A nanobody against a mycobacterial haemophore domain

The surface this nanobody covers is mostly helical, with hydrophobic side chains lying among polar and charged ones. It belongs to a haemophore haem-binding domain-containing protein from Mycobacteriaceae. Every structure and outcome here reflects a computed view of the interface, and none comes from the bench.

Target sequence: MGSAFAGALAAAMLCGSAGTAAAAPAGCTAADLARVSASVATDTETYLTAHSDVNEFFTSLKTMPAEQVQSSVESYMDSHPQVHDDLKKIRQPRNDLQKRCNWSSDELPD

Starting nanobody: EVQLVESGGGVVQPGGSLRLSCVASRIFSIFDPMAWYRQTPGNQRDWLATIVFDGSTYYADSVKGRFTVSRDNAKNTVYLQMNSLRPEDTALYYCRDGFDGYWGQGTLVTVSS

Residues are numbered sequentially along each chain, without an antibody numbering scheme. In the starting model, the binder's CDR1 lies across target T44, L87 and R91, its CDR2 sits by target K62 to Q70, and its short CDR3 reaches target E74, M77 and H84. Each mutant is made from the parent, the best design at that point, and is compared with it.

1. With D54Y+F99Y in place, the binder is predicted to hold the target more loosely. In the parent, CDR2 residue D54 forms a salt bridge with target K62, and CDR3 residue F99 lies against target M77, H84, L87 and R91. The changes remove a charge from the first site and add a hydroxyl to the second. The mutant cannot be placed reliably on the target, and either change could be responsible. Neither is kept.

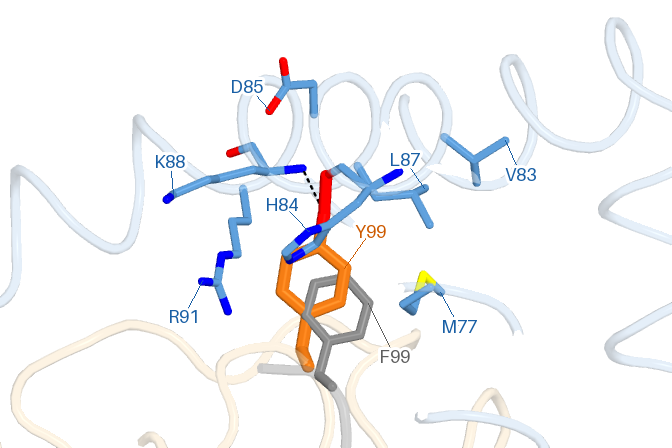
Binder change F99Y beside target M77, H84, L87 and R91, with the old side chain in gray, the new one in orange and target residues in blue. Each close-up shows one of several predicted models, with close polar atoms joined by dashes; the discussion ignores those that don't recur across predictions.

2. Modeling suggests that G98R costs the binder affinity. This CDR3 glycine only grazes target Q70, V73 and E74. An arginine might seem a natural partner for that glutamate, but the mutant has no dependable binding mode, perhaps because the loop passes too close to the helix to admit a long side chain. The glycine stays.

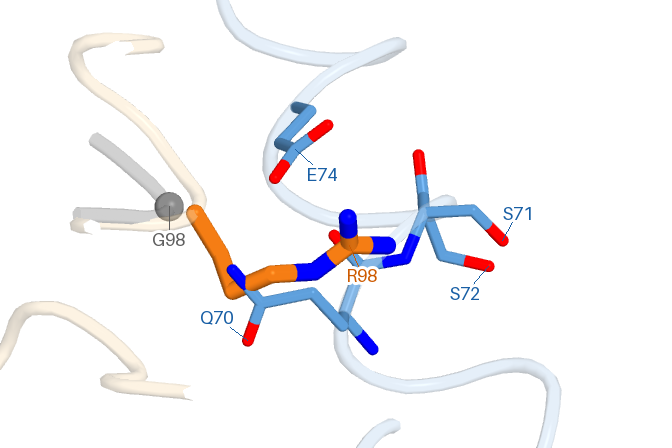
Binder change G98R, laid onto the parent's pose, near target Q70, S71, S72 and E74.

3. V52I gives a predicted gain in affinity. The CDR2 valine brushes target V69, while isoleucine, one carbon larger, also makes light contact with target L61 and K62. Binder D54 now rests against target K62, binder Y58 hydrogen-bonds to the backbone of target L61, and binder F99 gains a backbone hydrogen bond with target H84. The extra carbon probably helps seat CDR2, and this mutant becomes the parent.

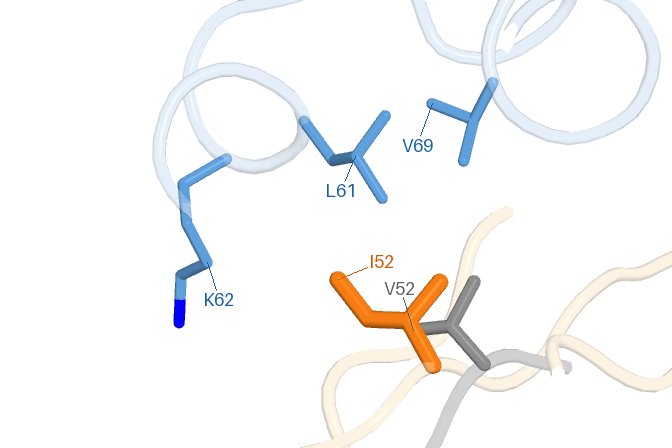
Binder change V52I with target L61, K62 and V69.

4. Following D32L+Y58I, predicted binding is sharply reduced. In the parent, CDR1 residue D32 pairs with target R91, while CDR2 residue Y58 covers target A66 and V69 and hydrogen-bonds to the backbone of target L61. Aliphatic side chains can supply neither polar interaction. The model finds no convincing complex, and the cost cannot be divided between the changes. Both are dropped.

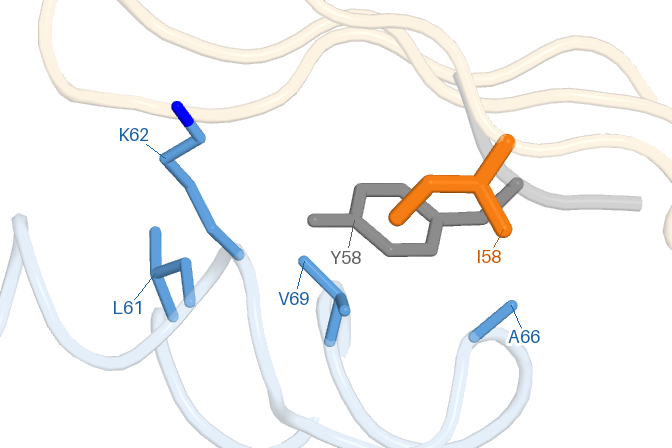
Binder change Y58I with target L61, K62, A66 and V69.

5. The binder bearing G98R, now alongside I52, is predicted to fall far short of the parent. Binder G98 still skims target Q70, V73 and E74, and the arginine mutant again has no trustworthy placement. Crowding remains a plausible reason, and the parent stands.

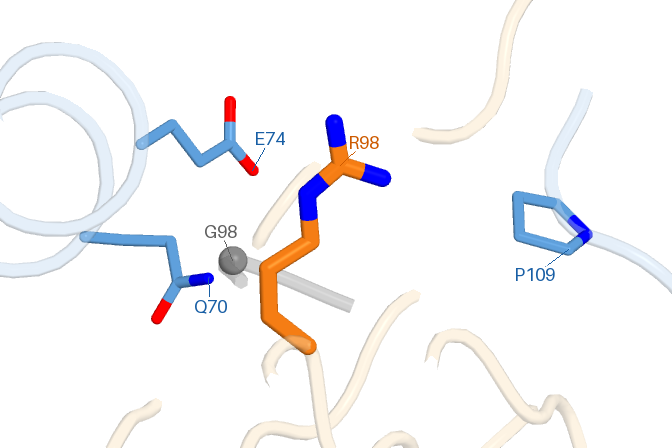
Binder change G98R with target Q70, E74 and P109.

6. Once I52D is introduced, the binder is expected to bind much more loosely. The isoleucine lightly touches target L61, K62 and V69. Aspartate could in principle pair with the lysine, but no reliable complex emerges. Since isoleucine also does better than valine here, the site seems to favor nonpolar bulk over a charge that would have to shed its water. Binder I52 is retained.

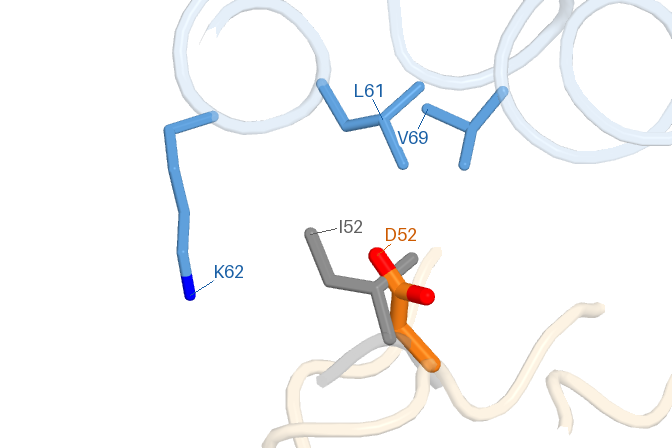
Binder change I52D with target L61, K62 and V69.

7. Modeling suggests that the binder loses affinity with F53L. The CDR2 phenylalanine leans on target K62, whereas leucine finds no lasting contact. Binder D54 also loses its close packing with that lysine, and binder R26 its packing with target N95. A broad ring may support the lysine's aliphatic stem in a way the shorter leucine cannot. The change is discarded.

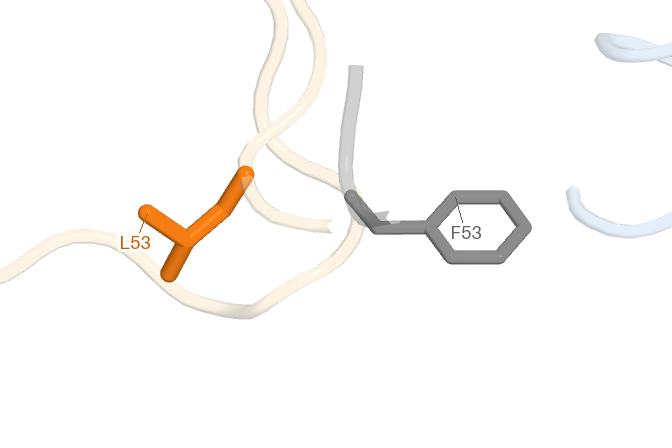
Binder change F53L, with the parent laid onto the mutant's pose and no target residue near enough to draw.

8. R96I+F99W gives a large predicted loss of affinity. Both positions are in CDR3, where R96 forms a salt bridge with target E74 and F99 nestles among target M77, H84, L87, K88 and R91. Isoleucine gives up the charge, and tryptophan may be too large for the site. The mutant's placement is uncertain, so neither explanation can be singled out. The parent is unchanged.

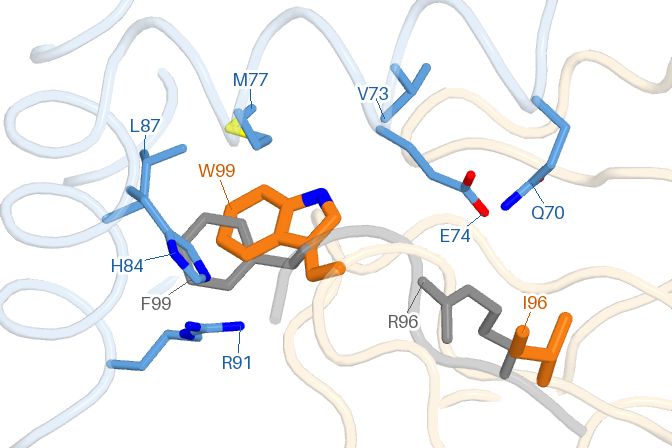
Binder changes R96I+F99W with target Q70, E74, M77, H84, L87 and R91.

9. Following T50L, predicted binding is enhanced. The CDR2 threonine hydrogen-bonds to target Q70, and leucine trades that bond for nonpolar contact with target A66 and V69. Binder P33 also settles against target L61 and V69 and gains a backbone hydrogen bond with target Q70, so the glutamine still has a partner. These gains apparently outweigh the loss of binder Y58's contacts with target L61 and V69, and of binder N76's hydrogen bond to target Q98. T50L is carried forward.

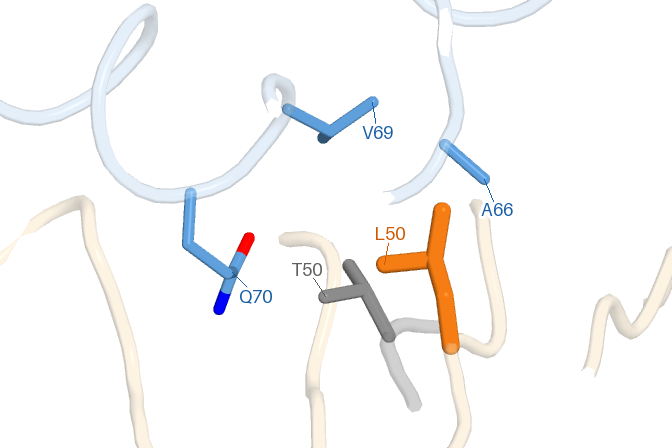
Binder change T50L with target A66, V69 and Q70.

10. The binder bearing S29F is predicted to do far worse than the parent. The small CDR1 serine sits against target R91, and with phenylalanine there the model cannot settle on a binding mode. The loop, as arranged in this parent, may have no good place for the ring. The change is not kept.

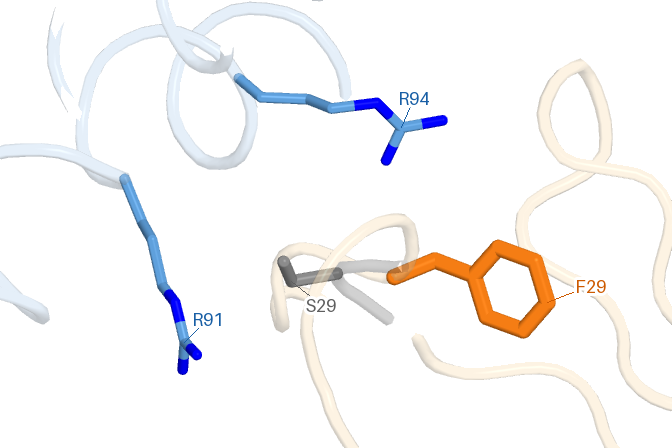
Binder change S29F with target R91 and R94.

11. With R96F in place, the binder is predicted to grip the target much more weakly. The CDR3 arginine has a salt bridge with target E74 and a backbone hydrogen bond with target Q70. Phenylalanine offers bulk without charge, and the mutant yields no credible complex. This single change suggests that the charge pair matters, which also fits mutant 8. The arginine stays.

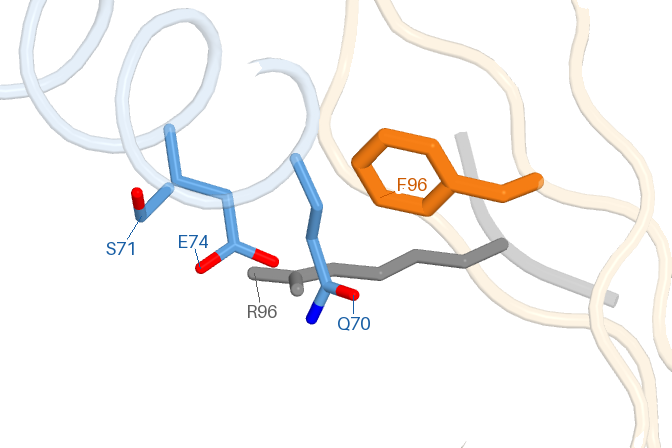
Binder change R96F with target Q70, S71 and E74.

12. Modeling suggests that F99S takes away much of the binder's affinity. The CDR3 ring contacts target M77, H84, L87, K88 and R91, while serine only just reaches target V73, M77 and H84. Binder N76 regains its hydrogen bond to target Q98, but binder I27 loses contact with that glutamine, and binder V23 with target S105. The likeliest cause is the loss of the surface buried by the ring, and phenylalanine is retained.

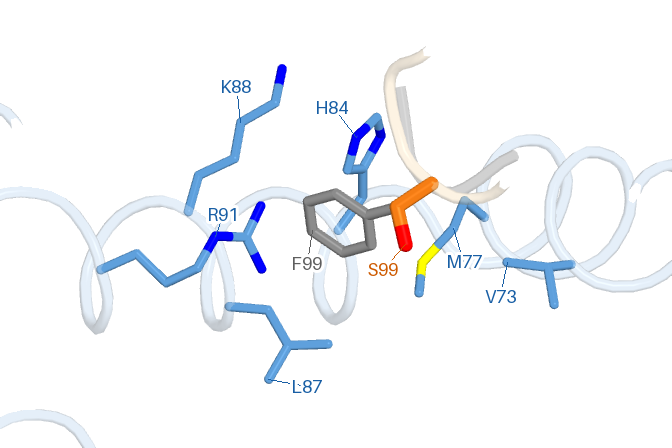
Binder change F99S with target V73, M77, H84, L87, K88 and R91.

13. F31L+A35G brings a predicted affinity gain. Both changes are in CDR1. In this parent, binder F31 rests only on target T44, whereas leucine reaches target T44, L48 and F58. Glycine gives up most of binder A35's contact with target Q70, but that glutamine gains a hydrogen bond from binder framework residue Y37 and contact with binder L50. Binder S29 packs less against target R91, and binder P33 leaves target L61. The leucine may fit better, the missing methyl may make room around the glutamine, or both. The pair enters the parent together.

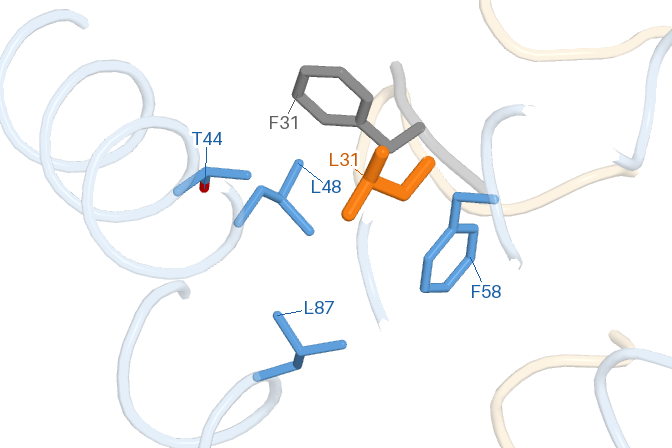
Binder change F31L with target T44, L48, F58 and L87.

14. Following S29F on this parent, predicted binding is enhanced. The serine's hydrogen bond to target R91 goes, and the ring lies against target S37 and R94. Target R91 switches its salt bridge from binder D32 to binder D100. The same change is strongly unfavorable in mutant 10, and the two parents differ only by F31L+A35G, so that pair presumably lets CDR1 sit in a way that accommodates the ring. This time S29F is kept.

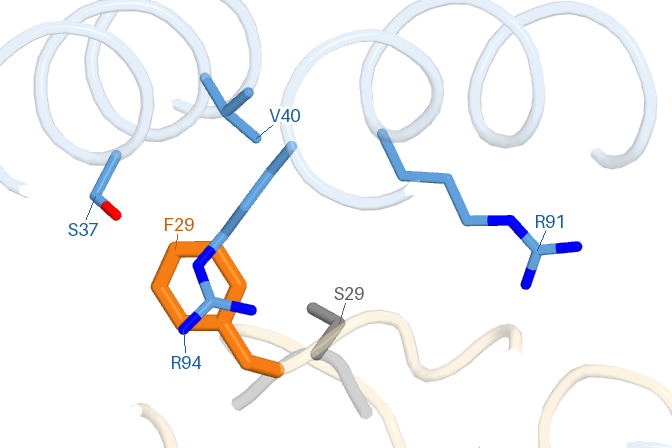
Binder change S29F with target S37, V40, R91 and R94.

15. The binder bearing F28Y+G98L falls far behind the parent in predicted binding. In the parent, CDR1 residue F28 lies on target L87 and R91, and binder G98 shares a backbone-to-backbone hydrogen bond with target E74. The mutant cannot be positioned with confidence. Leucine may block that close approach, in line with the arginine mutants, but the tyrosine's hydroxyl could also carry a cost. Both changes are dropped.

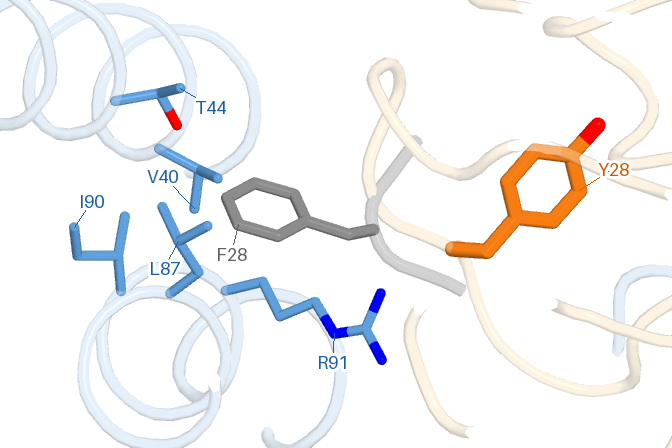
Binder change F28Y with target V40, T44, L87, I90 and R91.

16. Once D54Y is made on its own, the binder is expected to bind far more loosely. Tyrosine still touches target K62 but cannot replace the aspartate's salt bridge, and binder F53 and S56 lose their hold on that lysine too. Binder F99 also loses its backbone hydrogen bond with target H84. New contacts from binder R26 to target N95 and from binder F28 to target V40 and R94 do not compensate. The charge pair seems to organize this end of CDR2, and the aspartate stays.

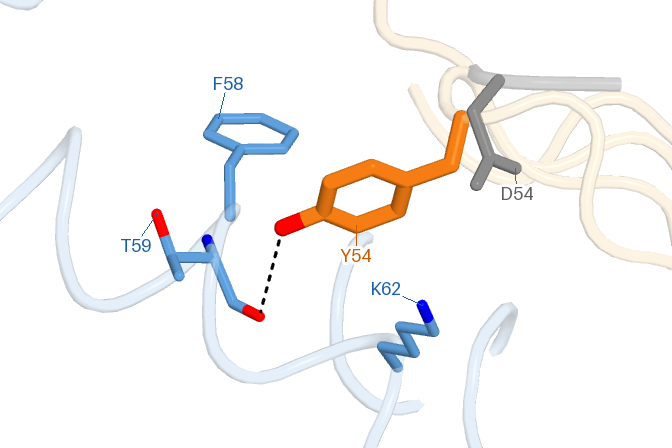
Binder change D54Y with target F58, T59 and K62.

17. Modeling suggests that the binder keeps about the same affinity with Y58R. Arginine preserves the CDR2 tyrosine's contact with target A66 and adds hydrogen bonds to the backbone of target L61 and M64. Binder F53 gains contact with target T59, while binder S56 loses its hydrogen bond to target K62. The gains and losses may simply cancel, and the parent keeps its tyrosine.

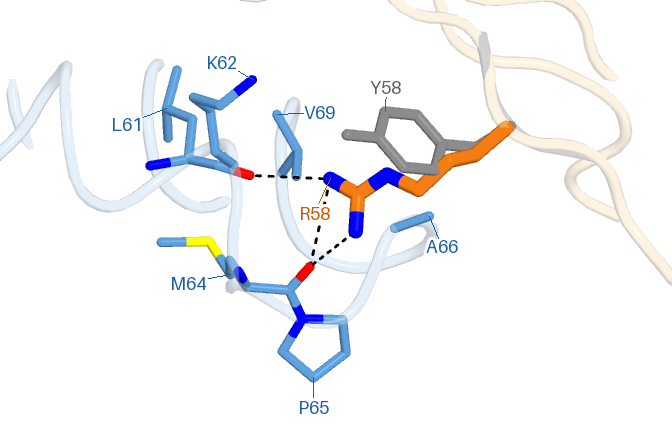
Binder change Y58R with target L61, K62, M64 and A66.

The best design overall is mutant 14, which carries S29F+F31L+A35G+T50L+V52I. It is predicted to bind far better than the starting nanobody, and its interface is modeled with confidence.

Final nanobody: EVQLVESGGGVVQPGGSLRLSCVASRIFFILDPMGWYRQTPGNQRDWLALIIFDGSTYYADSVKGRFTVSRDNAKNTVYLQMNSLRPEDTALYYCRDGFDGYWGQGTLVTVSS

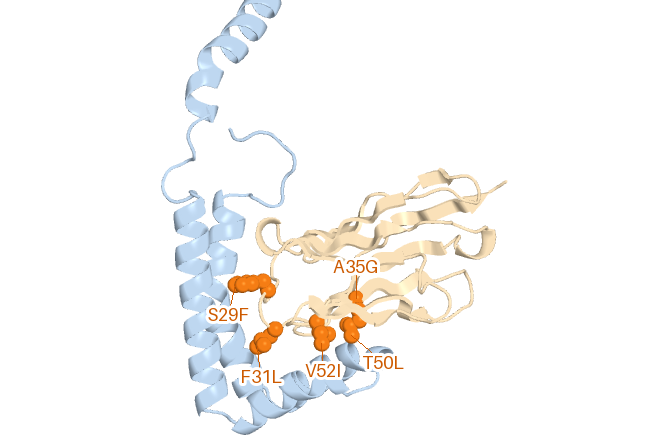
The whole final complex, with the target in pale blue, the binder in pale orange and the side chains that differ from the start as orange spheres.

Against this target, the predictions favor closely fitted nonpolar side chains flanked by charge pairs. In CDR3, they favor phenylalanine at binder position 99 against target M77, H84 and L87, arginine at binder 96 opposite target E74, and glycine at binder 98, where the backbones meet. In CDR2, they favor aliphatic residues at binder 50 and 52, along target K62, A66 and V69, with binder F53 and D54 supplying a ring and a negative charge for the lysine. Binder position 58 accepts either tyrosine or arginine.

In CDR1, the favored combination is binder L31 with G35, which puts the leucine by target T44 and F58 and leaves target Q70 hydrogen-bonded to binder Y37. A ring at binder 29, facing target S37 and R94, is predicted to help only with that pair present, so a rejected change can deserve another try once its surroundings have changed. On the binder, the predictions argue against removing the charges at 54 or 96, putting an acid at 52, shrinking the aromatic side chains at 53 or 99, or adding a bulky side chain at 98.